Q: The target is a bacterial four helix bundle protein: MSNDQWSAEQNVILAKSYAFAVRMLKLHKHLRMAQQEHIVSKQVVRSGTSFGANVEEAIGAISKADFSAKMSIAYKEARETSYWLRLLHDAEYLEARMFESLHNDCQELCRILFAILRGNGRA

The starting binder is a nanobody: QVQLVESGGALVQPGGSLRLSCAASGFAFSTVVTRWYRQAPGKEREWVAGMNRDGRRTSYEDSVKGRFTISRDDARNTVYLQMNSLKPEDTAVYYCNVVPGLVYWGQGTQVTVSS

This is the structural model for those sequences.
Amino acid sequence: MSNDQWSAEQNVILAKSYAFAVRMLKLHKHLRMAQQEHIVSKQVVRSGTSFGANVEEAIGAISKADFSAKMSIAYKEARETSYWLRLLHDAEYLEARMFESLHNDCQELCRILFAILRGNGRA
Amino acid sequence: QVQLVESGGALVQPGGSLRLSCAASGFAFSTVVTRWYRQAPGKEREWVAGMNRDGRRTSYEDSVKGRFTISRDDARNTVYLQMNSLKPEDTAVYYCNVVPGLVYWGQGTQVTVSS
């Protein structure tokens, strides 16, 4: 296993979680302004941006225990975001094309985070 | 451009000591968290030691506590790993690692502890 492969794995989750956080800010604006949804929109943006922040803290941890704790929080937040996206879609606040795009990104991130946690924070 | 170069790896006898160095360009160690990792043949890369941005907090894997010390010289922009009371199970390639935004790894330095 090369250092480039290890760097790529960590840099992929950093980049993807940040890009997803940007999409969550745009979704929040859409829900507020176009759909007049002001309750779940706050929840989805909180969880959808918070897991990327926890990924950044985990990647910067100085101990294995702190890395694992922060990654676990990030995973929980990503799963919560998946729940809010499904709820918004099933309640007809989020149309099918937008939902599929956002949810596929969220699910990919959940899978990456789960794999990292199973590997005990392998870098 | 970010670069990390490890050096100081050598063949030593059990009970011996080594000091590894990690020299950086493209950033200052005082702005990042720094970590040492190692990888033995046929094994997964494992965390060894870490130091926070201001150098006041350090942490160590249990198997190296009391034997290894991470330190930093900001004037030389270099992080060190002092390894004392070396054991055959410490044989590995040692890597330094930083996250100034993106994750960067050095190329590694070989430490061999053999009687």

How does it sit?

A: Every structure and binding effect here is computed, not measured, and numbering runs sequentially along each chain rather than by an antibody scheme. The binder's Val33, Arg35, Trp47 and Ser59 meet the target's Ile59 to Lys64, where a helix runs into a loop, with several hydrogen bonds to its backbone. In CDR3, Val99 rests against target Ile59, and Leu102 and Val103 against target Asn11. Framework Arg45 and Trp105 contact target Asn3 and Trp6. This design is the first reference.

Q: What happens with isoleucine in place of Gly50, asparagine in place of Leu102 and serine in place of Val103?

A: The variant is predicted to bind more weakly. Gly50 only grazes target Ile62, while Leu102 and Val103 lie against target Asn11, Val103 also through a backbone hydrogen bond. The variant has no reliable pose, and no single mutation can be blamed.

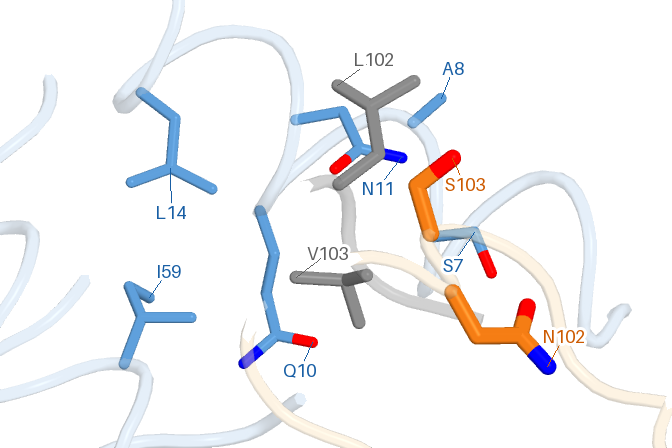
Serine in place of Val103 and asparagine in place of Leu102, laid onto the reference pose near target Gln10, Asn11 and Leu14, with old side chains gray, new ones orange and target residues blue. Here and below, any dashes link polar atoms that lie close in one sampled model; a bond that most other predictions lack is treated as absent in the text.

Q: Glutamate in place of Arg57, in CDR2?

A: Predicted affinity is essentially unchanged. Either side chain only brushes target Ile62, although binder Asn52 now leans on that residue. The charge reversal seems to matter little here.

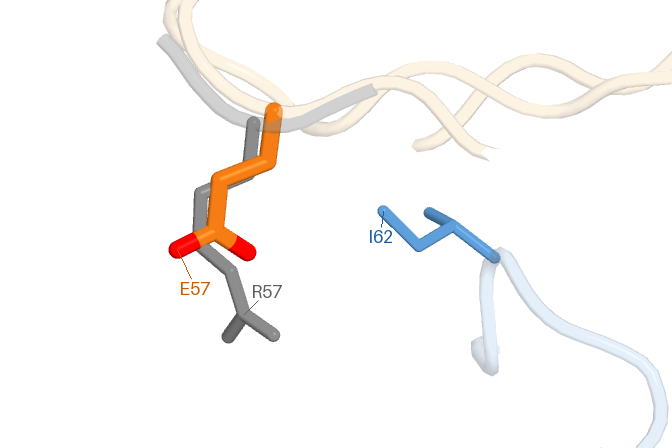
Glutamate in place of binder Arg57, beside target Ile62.

Q: Methionine in place of Val99?

A: The variant is predicted to bind about as tightly. The longer side chain keeps the contact with target Ile59 and also reaches Leu14, but that extra nonpolar contact brings no clear benefit.

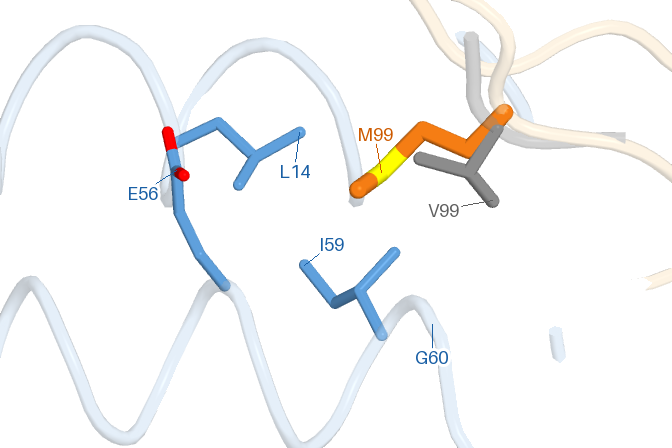
Methionine in place of Val99, with target Leu14, Glu56, Ile59 and Gly60.

Q: Methionine in place of Gly50, tryptophan in place of Asn52 and asparagine in place of Leu102?

A: Together they are predicted to destabilize the complex. Gly50 and Asn52 skim target Ile62 in the reference, and the variant cannot be placed with confidence. Crowding beside that loop is plausible, as is losing leucine's contact with target Asn11.

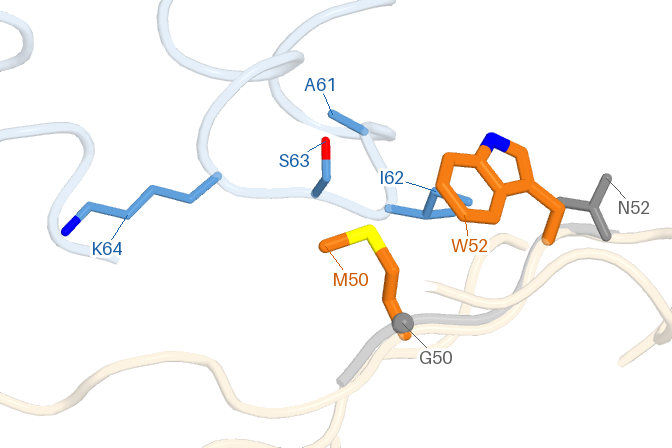
Tryptophan in place of Asn52 and methionine in place of Gly50, laid onto the reference pose near target Ala61 to Lys64.

Q: Phenylalanine in place of Val33, glutamine in place of Asn52 and glycine in place of Val103?

A: Predicted affinity decreases, and the pose becomes uncertain. A bulky ring may not fit where Val33 meets target Gly60 and Ile62, and glycine has no side chain to lay against target Gln10 and Asn11. These effects cannot be separated.

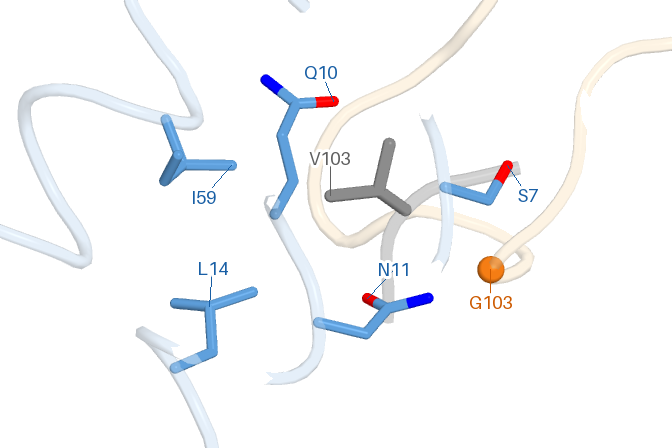
Glycine in place of Val103, laid onto the reference pose near target Gln10, Asn11 and Leu14.

Q: Alanine in place of Arg57?

A: No real change in binding is predicted. Alanine stays at the fringe of target Ile62, as arginine does, suggesting that the long, charged side chain contributes little.

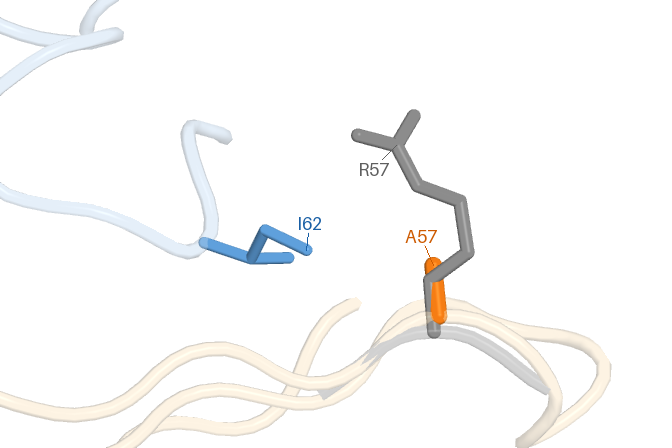
Alanine in place of binder Arg57, beside target Ile62.

Q: Aspartate in place of Asn52?

A: Predicted affinity holds steady. The two are similar in shape and both only graze target Ile62, with no partner evident for the new negative charge.

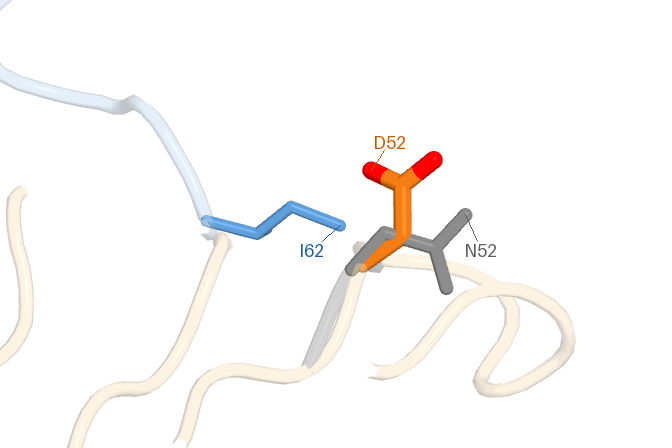
Aspartate in place of Asn52, beside target Ile62.

Q: Lysine in place of Arg53?

A: The complex is predicted to be about as stable. The positive charge remains, and neither side chain makes a lasting contact with the target in this pose.

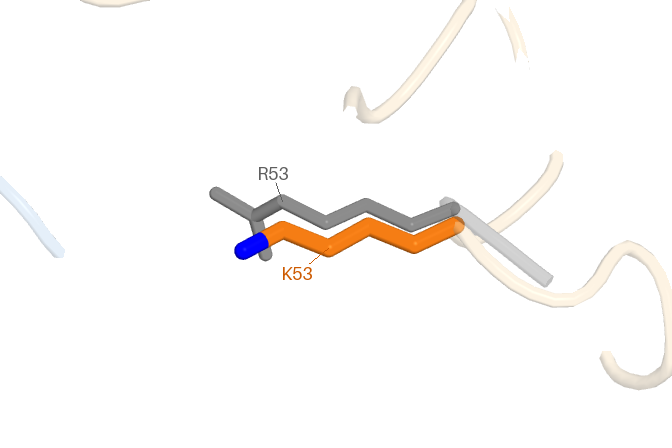
Lysine in place of Arg53, with no target residue close enough to draw.

Q: Valine in place of Met51?

A: This leaves predicted affinity much the same. Both residues are marginal to target Ile62. Binder Trp105 loses its contact with target Ser7, at no evident cost.

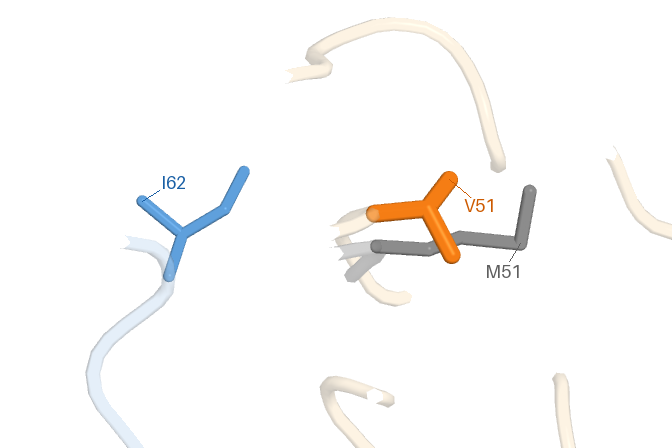
Valine in place of Met51, near target Ile62.

Q: Isoleucine in place of Leu102?

A: Binding is predicted to stay level. Leucine rests against target Asn11, whereas isoleucine only brushes Asn11 and Leu14, so a close fit seems unnecessary here. The starting design remains the reference.

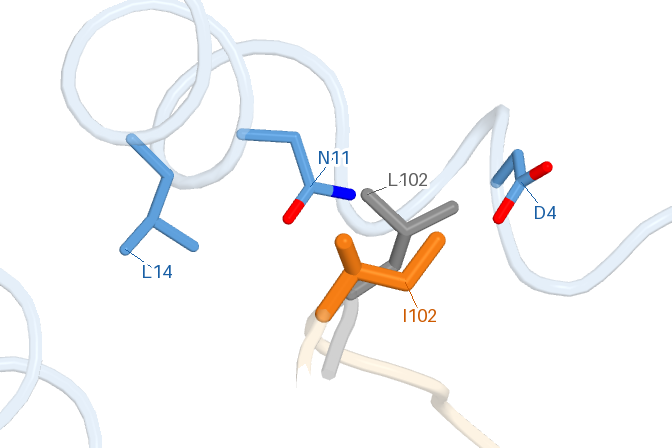
Isoleucine in place of Leu102, with target Asp4, Asn11 and Leu14.

Q: Threonine in place of Ala28, alanine in place of Asn52 and leucine in place of Pro100?

A: This variant is predicted to bind far more tightly and becomes the reference. The mutated residues themselves touch little: Thr28 has no lasting target contact, Ala52 still skims target Ile62, and Leu100 newly grazes target Glu56. Elsewhere, binder Arg53 forms a salt bridge with target Glu57, Arg35 meets target Gly60 and Val99 reaches target Leu14, while several framework contacts with target Asn3 disappear. Removing the rigid proline may let CDR3 settle differently, but no mutation can be credited alone.

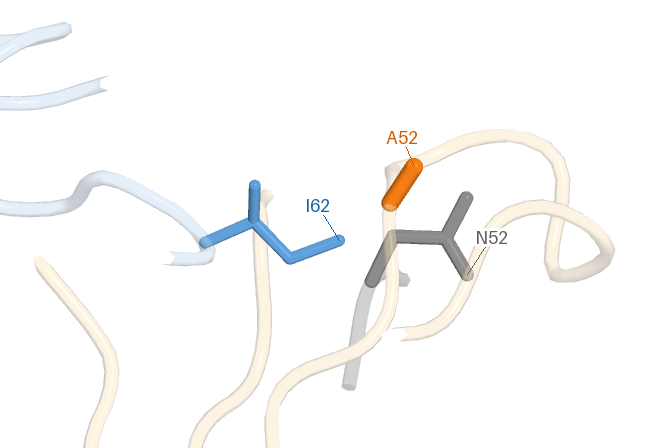
Alanine in place of Asn52, beside target Ile62.

Q: Isoleucine in place of Arg53?

A: Predicted affinity decreases sharply. Isoleucine cannot form the salt bridge with target Glu57 and finds no steady contact instead. Binder Val99 also loses target Leu14 and Gly60, and Gly101 loses a backbone hydrogen bond to target Glu56. The charge pair appears to anchor this arrangement.

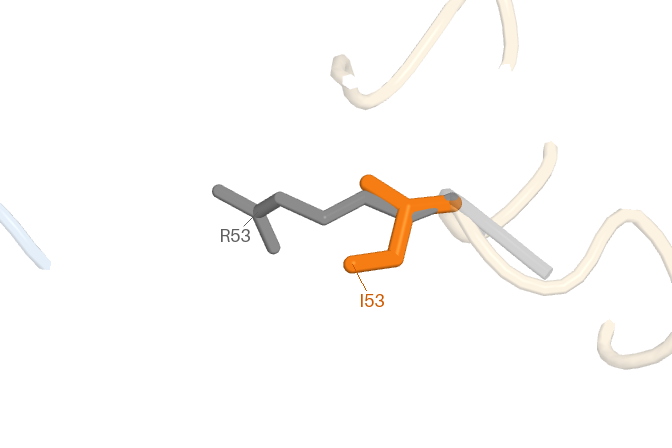
Isoleucine in place of Arg53, with the old binder laid onto the new pose and no target residue close enough to draw.

Q: Serine in place of Gly101?

A: The mutation is predicted to destabilize the complex. The backbone hydrogen bond to target Glu56 goes, the pose shifts, and binder Arg53 loses its salt bridge. New contacts with target Ala61, Ser63 and Asn3 do not compensate. Glycine may permit a backbone shape that serine disfavors.

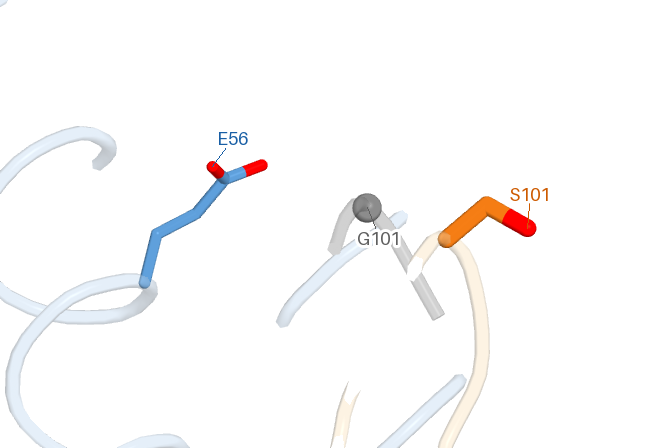
Serine in place of Gly101, near target Glu56.

Q: Glutamate in place of Arg57, on the current reference?

A: Predicted affinity increases, and the mutation is carried forward. Where arginine only brushes target Ile62, glutamate lies against it, presumably through its nonpolar stem, with no salt bridge involved. The same mutation is neutral in the starting design, so its value seems to depend on the surrounding residues and pose.

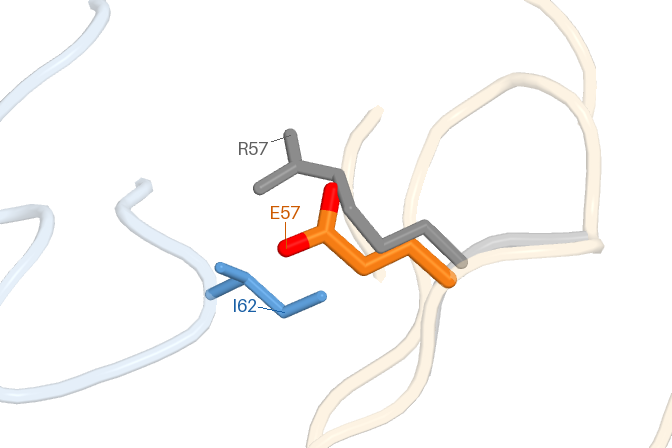
Glutamate in place of binder Arg57, with target Ile62.

Q: Valine in place of Gly50?

A: The variant is predicted to bind much more weakly and has no dependable pose. Glycine's faint contact with target Ile62 may reflect a tight space with no room for a larger residue. That would also fit the weaker variants carrying isoleucine or methionine here.

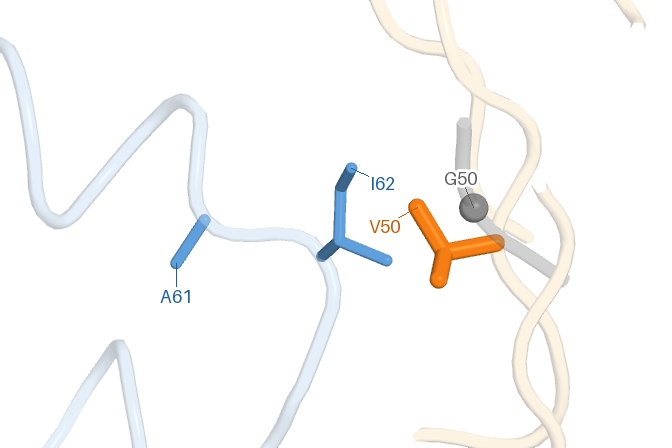
Valine in place of Gly50, near target Ala61 and Ile62.

Q: Methionine in place of Leu100?

A: This is predicted to destabilize the complex greatly, leaving its pose uncertain. Leucine only skims target Glu56, so the contacts do not explain the loss. Its branched shape might help organize CDR3.

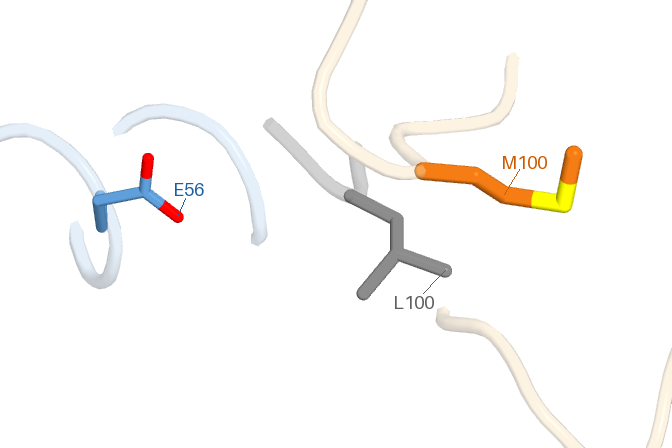
Methionine in place of Leu100, near target Glu56.

Q: Glutamine in place of Val33?

A: The mutation is predicted to stabilize the complex and is kept. Glutamine retains valine's contacts with target Gly60 and Ile62, and adds hydrogen bonds to target Lys70 and the backbone of target Glu57 and Gly60. Its amide both donates and accepts, which likely suits this polar helix end. The hydrogen bond to the target's Ile62 backbone passes from binder Trp47 to Ser59.

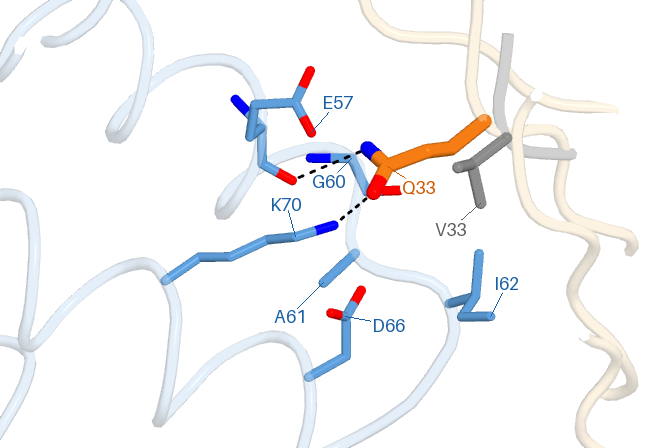
Glutamine in place of Val33, with target Glu57, Gly60, Ile62 and Lys70.

Q: Which design is best overall?

A: The one carrying Thr28, Gln33, Ala52, Glu57 and Leu100, which has a confidently modelled interface and is predicted to bind far more tightly than the start: QVQLVESGGALVQPGGSLRLSCAASGFTFSTVQTRWYRQAPGKEREWVAGMARDGRETSYEDSVKGRFTISRDDARNTVYLQMNSLKPEDTAVYYCNVVLGLVYWGQGTQVTVSS

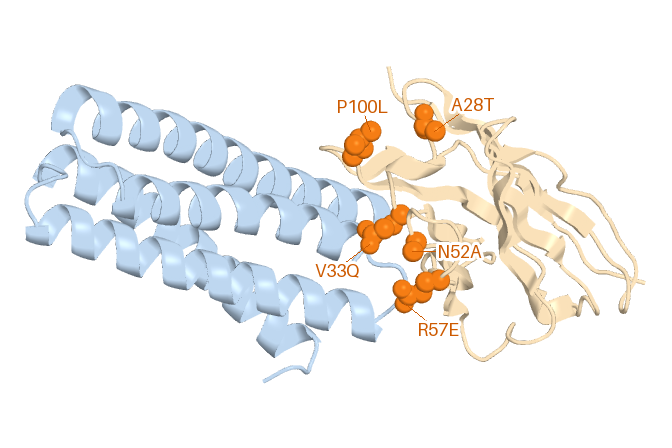
The final complex, with the target pale blue, the binder pale orange and side chains that differ from the start as orange spheres.

Q: What does this target want from a binder?

A: The predictions favor a close fit around the target's Glu56 to Ile62. Binder Gln33, Arg35 and Ser59 supply polar side chains that hydrogen bond to its backbone, while binder Trp47 and Glu57 lie against target Ile62. Arg53 provides a positive partner for target Glu57.

In CDR3, the predictions favor a nonpolar residue at 99 against target Leu14 and Ile59, leucine at 100, and glycine at 101 for the backbone bond to target Glu56. Binder Leu102, Val103 and Trp105 cover target Trp6, Ser7 and Asn11, though the case for keeping 102 and 103 nonpolar rests on combined mutations.

They argue against adding bulk at Gly50, removing Arg53's charge, or putting methionine at 100 or serine at 101. Even binder positions that hardly touch the target, such as 50 and 100, can strongly affect predicted affinity.